A loop glutamate flanked by two cysteines marks the site examined here on SR1 protein from Bacillota. The binder is a nanobody of 120 residues. All structures and binding effects are model predictions, and experiments might show something different.

Target sequence: MSCGCSSHIKDGRDIVDHVKSKGKENLAPAVAHEINCECGETFTLETVIMNCPKCEMTYAVTPCSSSDINNIKVAGIKYA

Starting nanobody: QVQLQESGGGLVQAGGSLRLSCAASGSDFDSYSYGWYRQAPGKQRELVAHSLREGGEVYADSVKGRFTISRDNAKNTVYLQMNSLKPEDTAVYYCNARLALTPSTLEDYWGQGTQVTVSS

Computed backbone of the complex, before any changes:
């Protein structure tokens, strides 16, 4: 997967699969972004793959593109 | 941009049921997630249930197993089926439409609310 932008849930799932295949799912993003989850919970994205603490929506970003909040994608409930 | 109109509130005995409806208009219905929130006098507004765009539903612990959120996309309407009602469920119930533009940008739209009163 390239360090490109994506707007689709499939893209979020592809990020999860790619990052996990490299064993990098627990790396911190370049910037610790504050996430306003669709369910209403606000949390800090502390790892490049992280589930919302309330609804368990999976959020994902590749490490190399993780400085821009717009590169963070959703992958679905409990995808990771 | 979206307008929300709640209906279905009223007075009901404990143990009874009500179905709330929220008609959405003025925007693309499928672009929003929808939820129900409630506020009792002297308390903060709290989540009751939220239906996410990508599937999945979130319920407050106090209503799990008793309340069900659902959508009818053909009618642009969201429902809250409330069963086994308790006096503690007494509140004004608000419909919410939420547009998630980015993880940092959410837009919330609220209805005017509908009163639910559960007598013992």
């Amino acid at each position: 997967m390239s360090c490109g932008c994506s707007s689709h849930i499939k893209d979020g799932r592809d990020i999860v699969d790619h990052v996990k295949s490299k064993g990098k799912e627990n790396l911190a993003p370049a910037v610790a972004h504050e996430i306003n989850c669709e369910c209403g919970e606000t949390f800090t994205l502390e790892t490049v793959i992280m589930n919302c603490p309330k609804c368990e929506m999976t959020y994902a970003v590749t490490p190399c593109s993780s400085s821009d909040i717009n590169n963070i994608k959703v992958a679905g409930i409990k995808y990771a | 941009q979206v307008q929300l109109q709640e209906s279905g509130g009223g007075l009901v005995q404990a143990g009874g049921s009500l179905r709330l409806s929220c008609a959405a208009s003025g925007s693309d219905f499928d672009s929003y997630s929808y939820g129900w929130y409630r506020q009792a006098p002297g308390k903060q507004r709290e989540l009751v249930a939220h239906s996410l765009r990508e599937g999945g539903e979130v319920y407050a612990d106090s209503v799990k197993g008793r309340f069900t959120i659902s959508r009818d996309n053909a009618k642009n309407t969201v429902y809250l089926q409330m069963n086994s009602l308790k006096p503690e469920d007494t509140a004004v119930y608000y419909c919410n439409a939420r547009l998630a533009l980015t993880p940092s940008t959410l837009e919330d739209y609220w209805g005017q609310g509908t009163q639910v009163t559960v007598s013992s």

Numbering is sequential along each chain and follows no antibody scheme. Replacements are always in the nanobody, and each variant is built on and compared with the incumbent, the best design so far. At the outset, nanobody Ser33, Leu52, Arg53 and Arg98 converge on that glutamate, target Glu38, while the tip of CDR3 lies along the strand carrying target Ile35 and Asn36.

The first variant is p.Val58Phe, in CDR2, where valine rests against target Lys54 and Cys55. Its predicted affinity is lower than the incumbent's. No reliable placement emerges for the nanobody, and the ring may be too bulky for this spot.

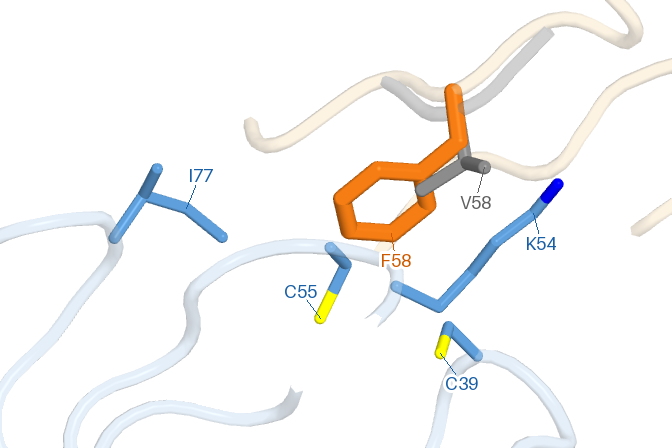
p.Val58Phe, overlaid on the earlier pose near target Cys39, Lys54 and Cys55, with the old side chain gray, the new one orange and target residues blue. In every panel, a dashed line is a polar contact in that particular model; the description keeps to bonds found in a majority of the models.

In p.Pro103Val, the CDR3 proline contacts target Ile35, Ile69 and Ile72 and shares a backbone hydrogen bond with Asn36. On this prediction, the replacement would make binding stronger. Valine retains those interactions and also reaches target Tyr59, so its branched side chain probably fills the hydrophobic patch more completely. It is carried forward.

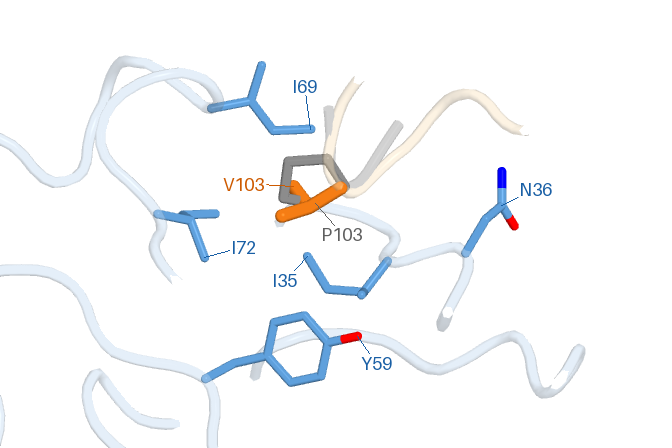
p.Pro103Val with target Ile35, Asn36, Tyr59, Ile69 and Ile72.

The neighboring p.Ser104Gly affects a serine whose backbone is hydrogen-bonded to target Asn36. In the model, it appears to compromise binding, and the complex becomes uncertain. Glycine can form the same backbone bond, so the cost may lie in a more flexible CDR3.

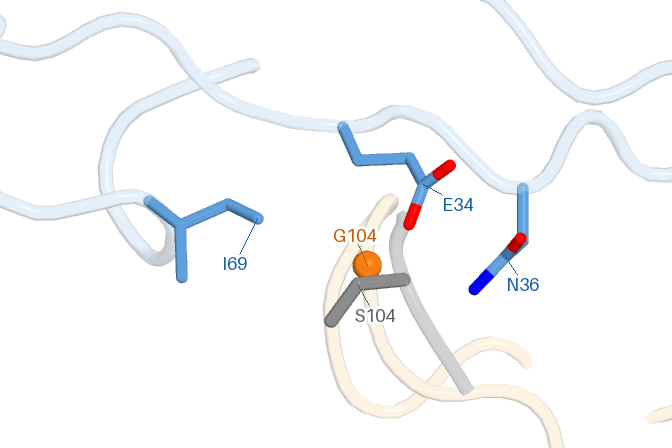
p.Ser104Gly with target Glu34, Asn36 and Ile69.

Variant p.Leu52Gly/p.Val103Ile alters the CDR2 leucine touching target Glu38, Cys39 and Cys55, along with the valine in the hydrophobic patch. This form is predicted to perform worse than the incumbent. Gly52 makes no lasting contact, and Ile103 loses target Ile35 and the backbone bond to Asn36. Nanobody His50 gains contact with Glu38 and Cys39, evidently too little to compensate. Either replacement could be responsible.

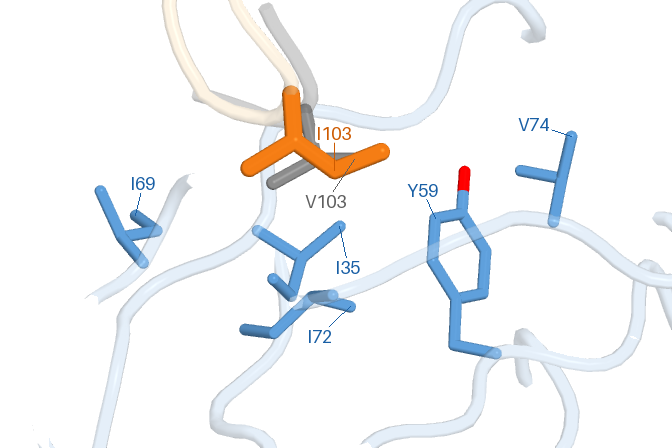
p.Val103Ile with target Ile35, Tyr59, Ile69 and Ile72.

Variant p.Val103Lys changes only the valine that sits among target Ile35, Tyr59, Ile69 and Ile72. Once it is made, the predicted interaction is severely undermined. No credible pose remains, plausibly because a long, charged side chain is costly to bury among nonpolar groups.

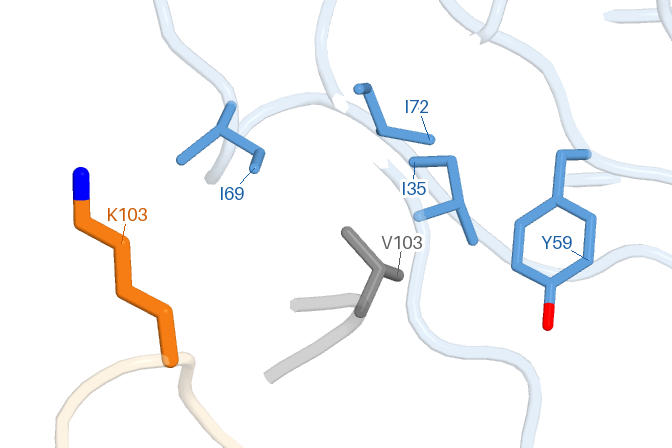
p.Val103Lys, overlaid on the earlier pose with target Ile35, Tyr59, Ile69 and Ile72.

In p.Ser33Tyr/p.Leu52Ile/p.Arg98Met, all the original residues touch target Glu38, with Arg98 also hydrogen-bonding to its backbone. Computed affinity is far lower than the incumbent's, and the docking is unresolved. Methionine cannot supply arginine's hydrogen bond and tyrosine may crowd the glutamate, but these effects cannot be separated.

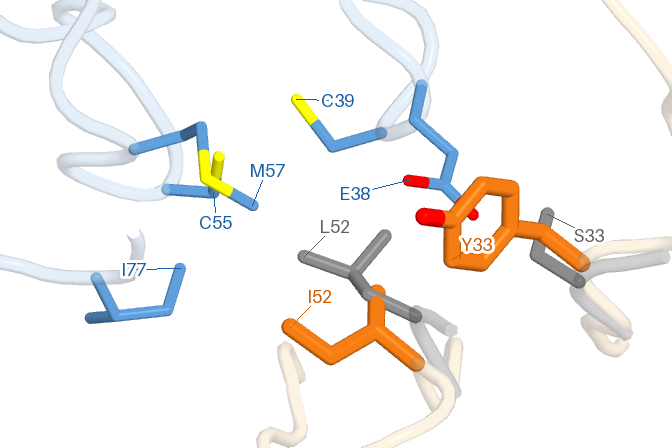
p.Leu52Ile and p.Ser33Tyr, overlaid on the earlier pose with target Glu38, Cys39 and Cys55.

Variant p.Ser104Gln returns to the serine bonded through its backbone to target Asn36. On this prediction, binding would be about the same. Glutamine keeps that bond, adds one to the backbone of target Glu34 and touches Ile69, while nanobody Ala100 gains contact with Glu38 and Ser33 loses it. The position seems to accept a longer polar side chain without profiting from it, and serine stays.

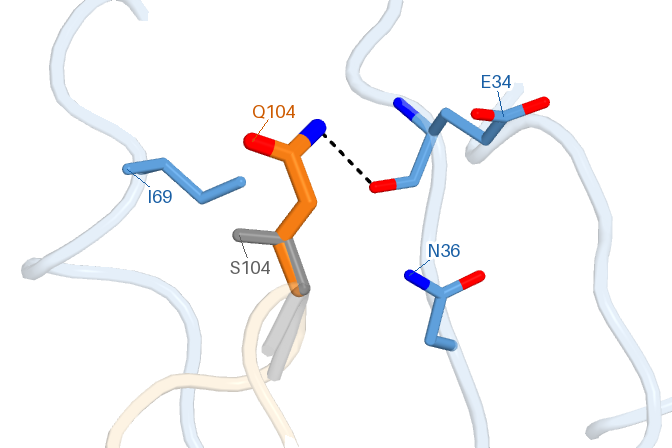
p.Ser104Gln with target Glu34, Asn36 and Ile69.

In p.Arg53Thr/p.Thr105Asp, the CDR2 arginine lies against target Glu38 and bonds to it through its own backbone, while the CDR3 threonine only grazes Asn36. The pair appears neutral in the model and is not adopted. Thr53 keeps the backbone bond and adds a side-chain hydrogen bond to Glu38, which may stand in for arginine's contribution. Asp105 stays clear of the target, and nanobody Ser33 loses its Glu38 contact.

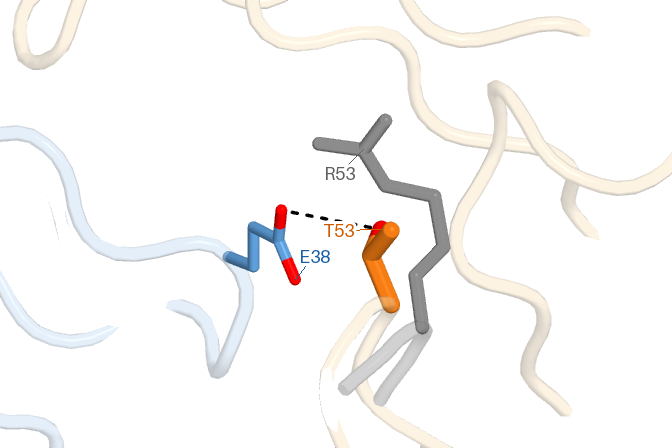
p.Arg53Thr with target Glu38.

Variant p.Ser31Asp/p.Glu54Gln changes a CDR1 and a CDR2 residue, neither of which consistently touches the target in the incumbent. This form is predicted to perform better, and both replacements are retained. Gln54 meets target Met57 and Val74, whereas Asp31 remains unengaged and Ser33 slips off Glu38. Removing a charge near nonpolar residues and an acidic side chain could explain the gain, although neither replacement is tested alone.

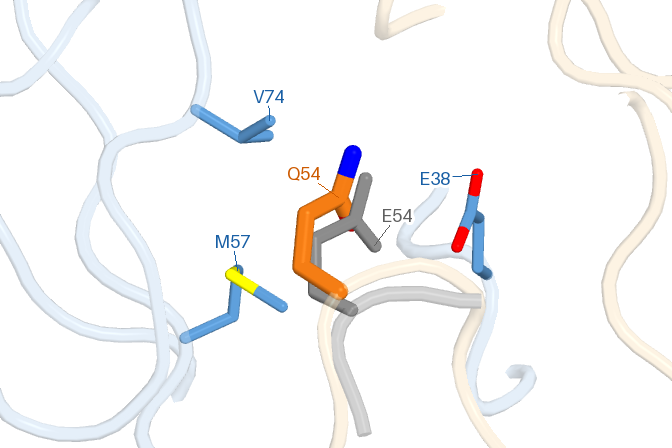
p.Glu54Gln with target Glu38, Met57 and Val74.

In p.Gly55Gln/p.Ala100His/p.Val103Leu, the glycine skims target Met57 and Ile77, the alanine skims Glu38, and the valine occupies the hydrophobic patch. With these replacements, the modelled interaction is greatly weakened and no dependable complex is found. Every side chain grows, so crowding is plausible, but its source is unknown.

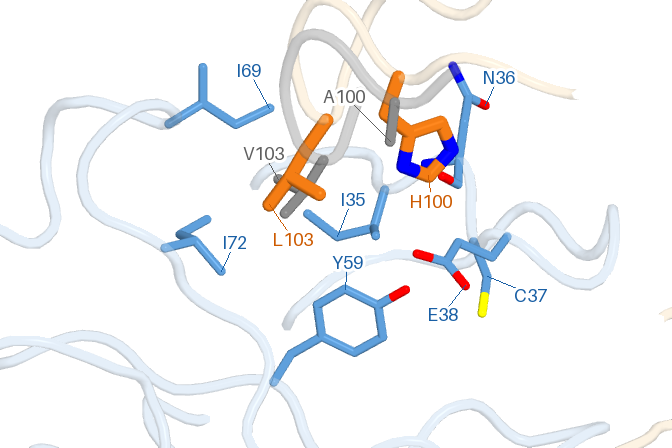
p.Val103Leu and p.Ala100His with target Ile35, Glu38, Tyr59, Ile69 and Ile72.

Variant p.Val58Tyr replaces a valine that now contacts target Cys39 and Cys55. Predicted affinity falls far below the incumbent's, with no trustworthy binding arrangement. Taken with the phenylalanine result, this suggests that the cysteine-rich loops leave too little room for an aromatic ring.

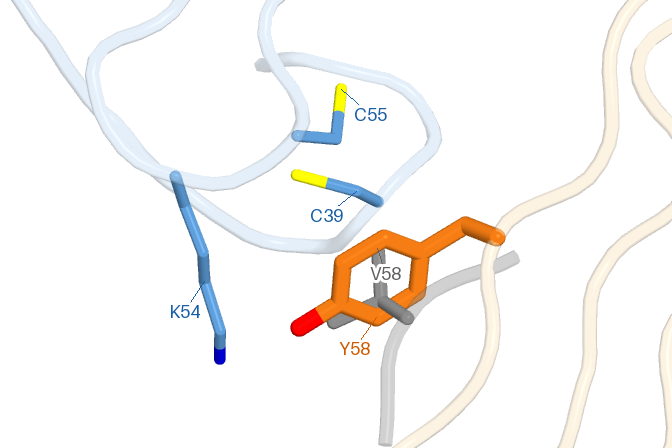
p.Val58Tyr with target Cys39, Lys54 and Cys55.

Variant p.Gln54Tyr/p.Val58Ile/p.Ala100Met changes that same valine, the glutamine beside target Met57 and Val74, and the alanine at the edge of Glu38. On this prediction, binding would be stronger, and the variant becomes the incumbent. Tyr54 lies against target Ile9 and Val74, Ile58 adds Lys54 to the cysteine contacts, and Met100 reaches Cys37 and Glu38. The gain probably reflects more buried nonpolar surface, though it cannot be assigned to any one replacement.

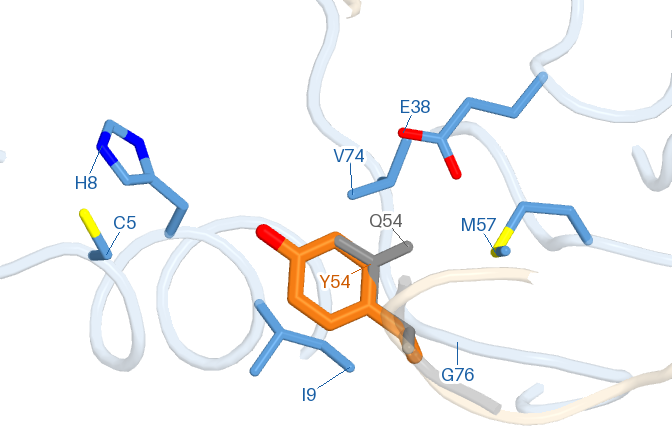
p.Gln54Tyr with target Ile9, Met57, Val74 and Gly76.

In p.Ser33Asp/p.Arg98Gln, the serine brushes target Glu38, and the arginine both contacts it and bonds to its backbone. The pair appears to compromise predicted binding severely, leaving the nanobody's position undetermined. Adding a negative charge and removing a positive one beside a glutamate is likely to be electrostatically unfavorable.

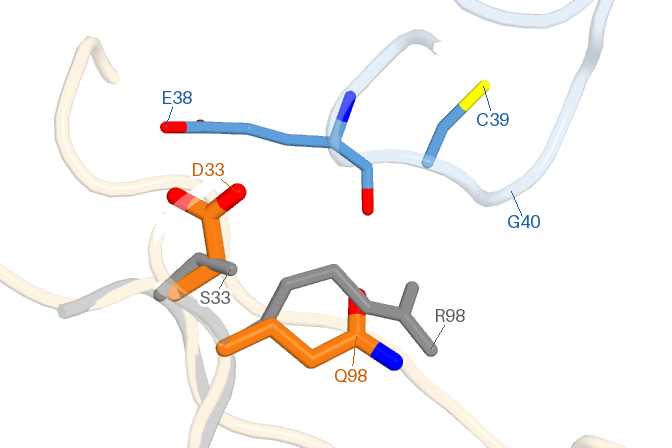
p.Arg98Gln and p.Ser33Asp, overlaid on the earlier pose with target Glu38, Cys39 and Gly40.

Variant p.Asp31Lys/p.Leu52Tyr alters an aspartate without a regular partner and the leucine touching target Glu38, Cys39, Cys55 and Met57. This form is computed to perform far worse than the incumbent. Lys31 remains unengaged, and Tyr52 trades target Cys39 for Ile77. Nanobody Arg53 loses its salt bridge to Glu38, Tyr54 loses Ile9, and Met100 exchanges Cys37 for Val74. The larger ring may displace its neighbors, although the charge reversal could also contribute.

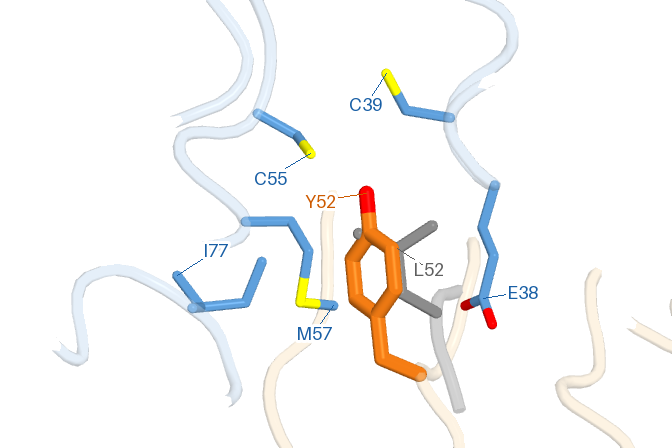
p.Leu52Tyr with target Glu38, Cys39, Cys55, Met57 and Ile77.

In p.Arg53Gly/p.Leu106Val, the arginine forms the salt bridge with target Glu38 and the CDR3 leucine covers Asn36. Once both are replaced, the predicted interaction is badly undermined and no pose is well supported. Threonine was tolerated at 53 earlier, so the lost charge may not be the whole explanation. Glycine offers no side-chain hydrogen bond, and valine has less reach than leucine.

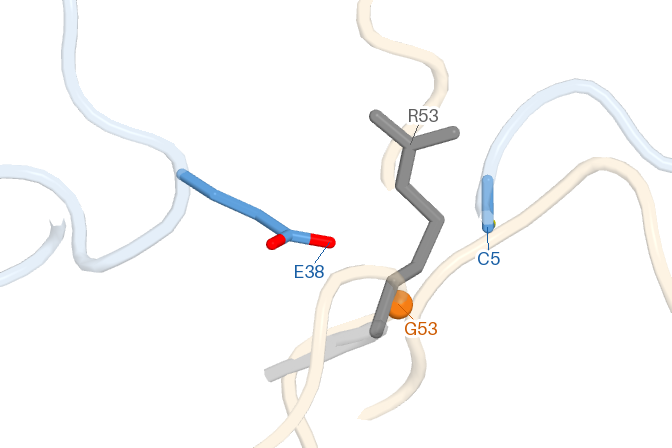
p.Arg53Gly with target Cys5 and Glu38.

Variant p.Tyr54Ala/p.Leu106Thr replaces the tyrosine against target Ile9 and Val74 and the leucine over Asn36. Its modelled affinity is much lower than the incumbent's. Ala54 touches Ile9 and Met57, but Thr106 scarcely reaches Asn36. Nanobody Ser33 regains Glu38, while the Arg53 salt bridge and the Met100 contact with Cys37 disappear. Shrinking both side chains probably loosens the interface.

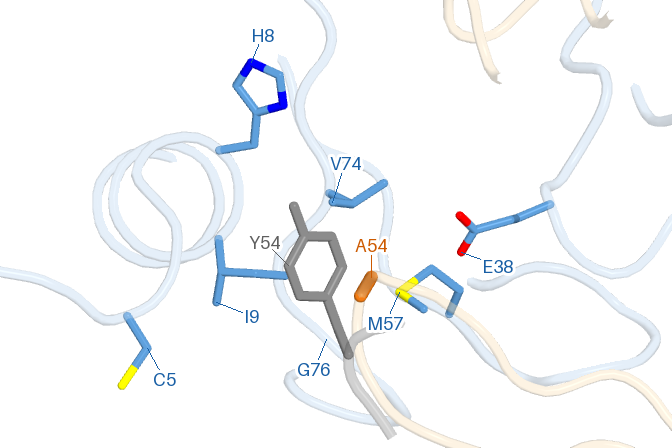
p.Tyr54Ala with target Ile9, Glu38, Met57 and Val74.

In p.Thr102Pro/p.Leu106Tyr, the CDR3 threonine lightly touches target Asn70 and the leucine again lies on Asn36. On this prediction, binding would be far weaker. Pro102 remains marginal, and Tyr106 contacts Asn36 and Gly40. Nanobody Ser104 takes over from Val103 both the Ile35 contact and the backbone pairing with Asn36, while Arg98 loses its close fit against Glu38 and Ser33 gains one. CDR3 seems to slip along the target strand, which either replacement could cause.

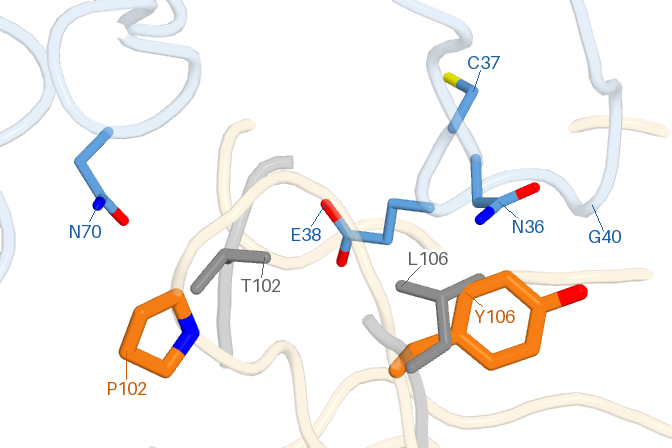
p.Leu106Tyr and p.Thr102Pro with target Asn36, Glu38, Gly40 and Asn70.

Variant p.His50Arg/p.Glu57Thr changes a CDR2 histidine at the fringe of target Glu38 and a glutamate with no persistent contact. In the model, the pair appears to boost binding, and it is carried forward. Arg50 only brushes Glu38 and Cys39, and Thr57 stays off the target. Nanobody Ser33 regains Glu38, Met100 gains Tyr59, and Tyr54 moves from Val74 to Gly76. Direct contacts explain little here, but a more positive charge near Glu38 may help.

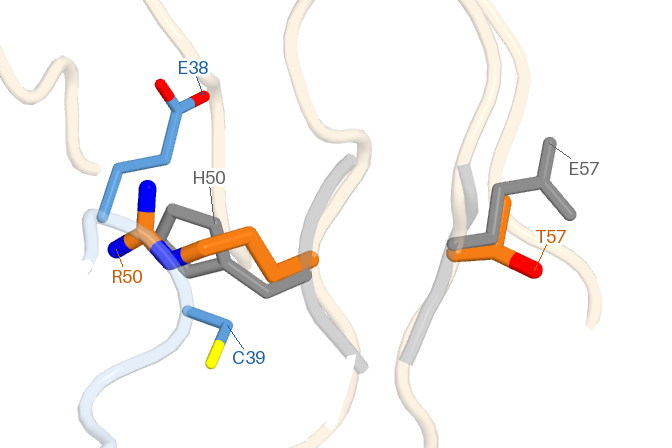
p.His50Arg and p.Glu57Thr with target Glu38 and Cys39.

In p.Arg53Tyr/p.Leu106Glu, the arginine holds target Glu38 by a salt bridge and a backbone hydrogen bond, and the leucine contacts Asn36 and Glu38. This form is predicted to perform far worse than the incumbent, and no convincing complex results. It removes a positive partner of Glu38 and puts an acid nearby, so repulsion is a likely contributor.

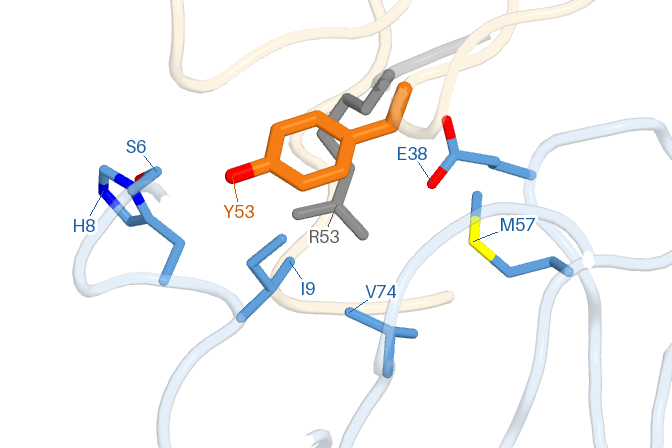
p.Arg53Tyr, overlaid on the earlier pose with target His8, Ile9, Glu38 and Met57.

The best design overall is therefore p.Ser31Asp/p.His50Arg/p.Glu54Tyr/p.Glu57Thr/p.Val58Ile/p.Ala100Met/p.Pro103Val. It is predicted to bind far better than the starting nanobody, with a confidently modelled interface in which Asp31 also hydrogen-bonds to target His8.

Final nanobody: QVQLQESGGGLVQAGGSLRLSCAASGSDFDDYSYGWYRQAPGKQRELVARSLRYGGTIYADSVKGRFTISRDNAKNTVYLQMNSLKPEDTAVYYCNARLMLTVSTLEDYWGQGTQVTVSS

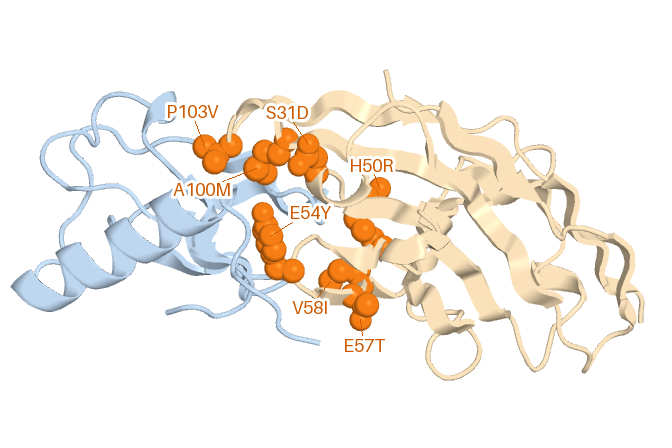
The whole final complex, with the target pale blue, the nanobody pale orange and side chains that differ from the start as orange spheres.

The predictions favor a binder that surrounds target Glu38 with positive charge and hydrogen-bond donors, supplied by Arg53 and Arg98, with a small Ser33 and an aliphatic Leu52 alongside. Threonine may substitute at 53. They also favor backbone bonds from positions 103 and 104 to target Asn36, with Leu106 covering it. Valine at 103 is the only gain traced to a single replacement, and it suits the patch of target Ile35, Tyr59, Ile69 and Ile72. Tyr54 near target Ile9 and Met57, Ile58 near Lys54, and Met100 near Cys37 and Tyr59 are favored as a group, as are Arg50 and Thr57.

The predictions disfavor aromatic rings at 58, lysine at 103 and glycine at 104. On evidence from combined replacements only, they also argue against acids at 33 or 106 beside target Glu38, side chains larger than valine at 103, and giving up Leu52, Arg98 or Leu106.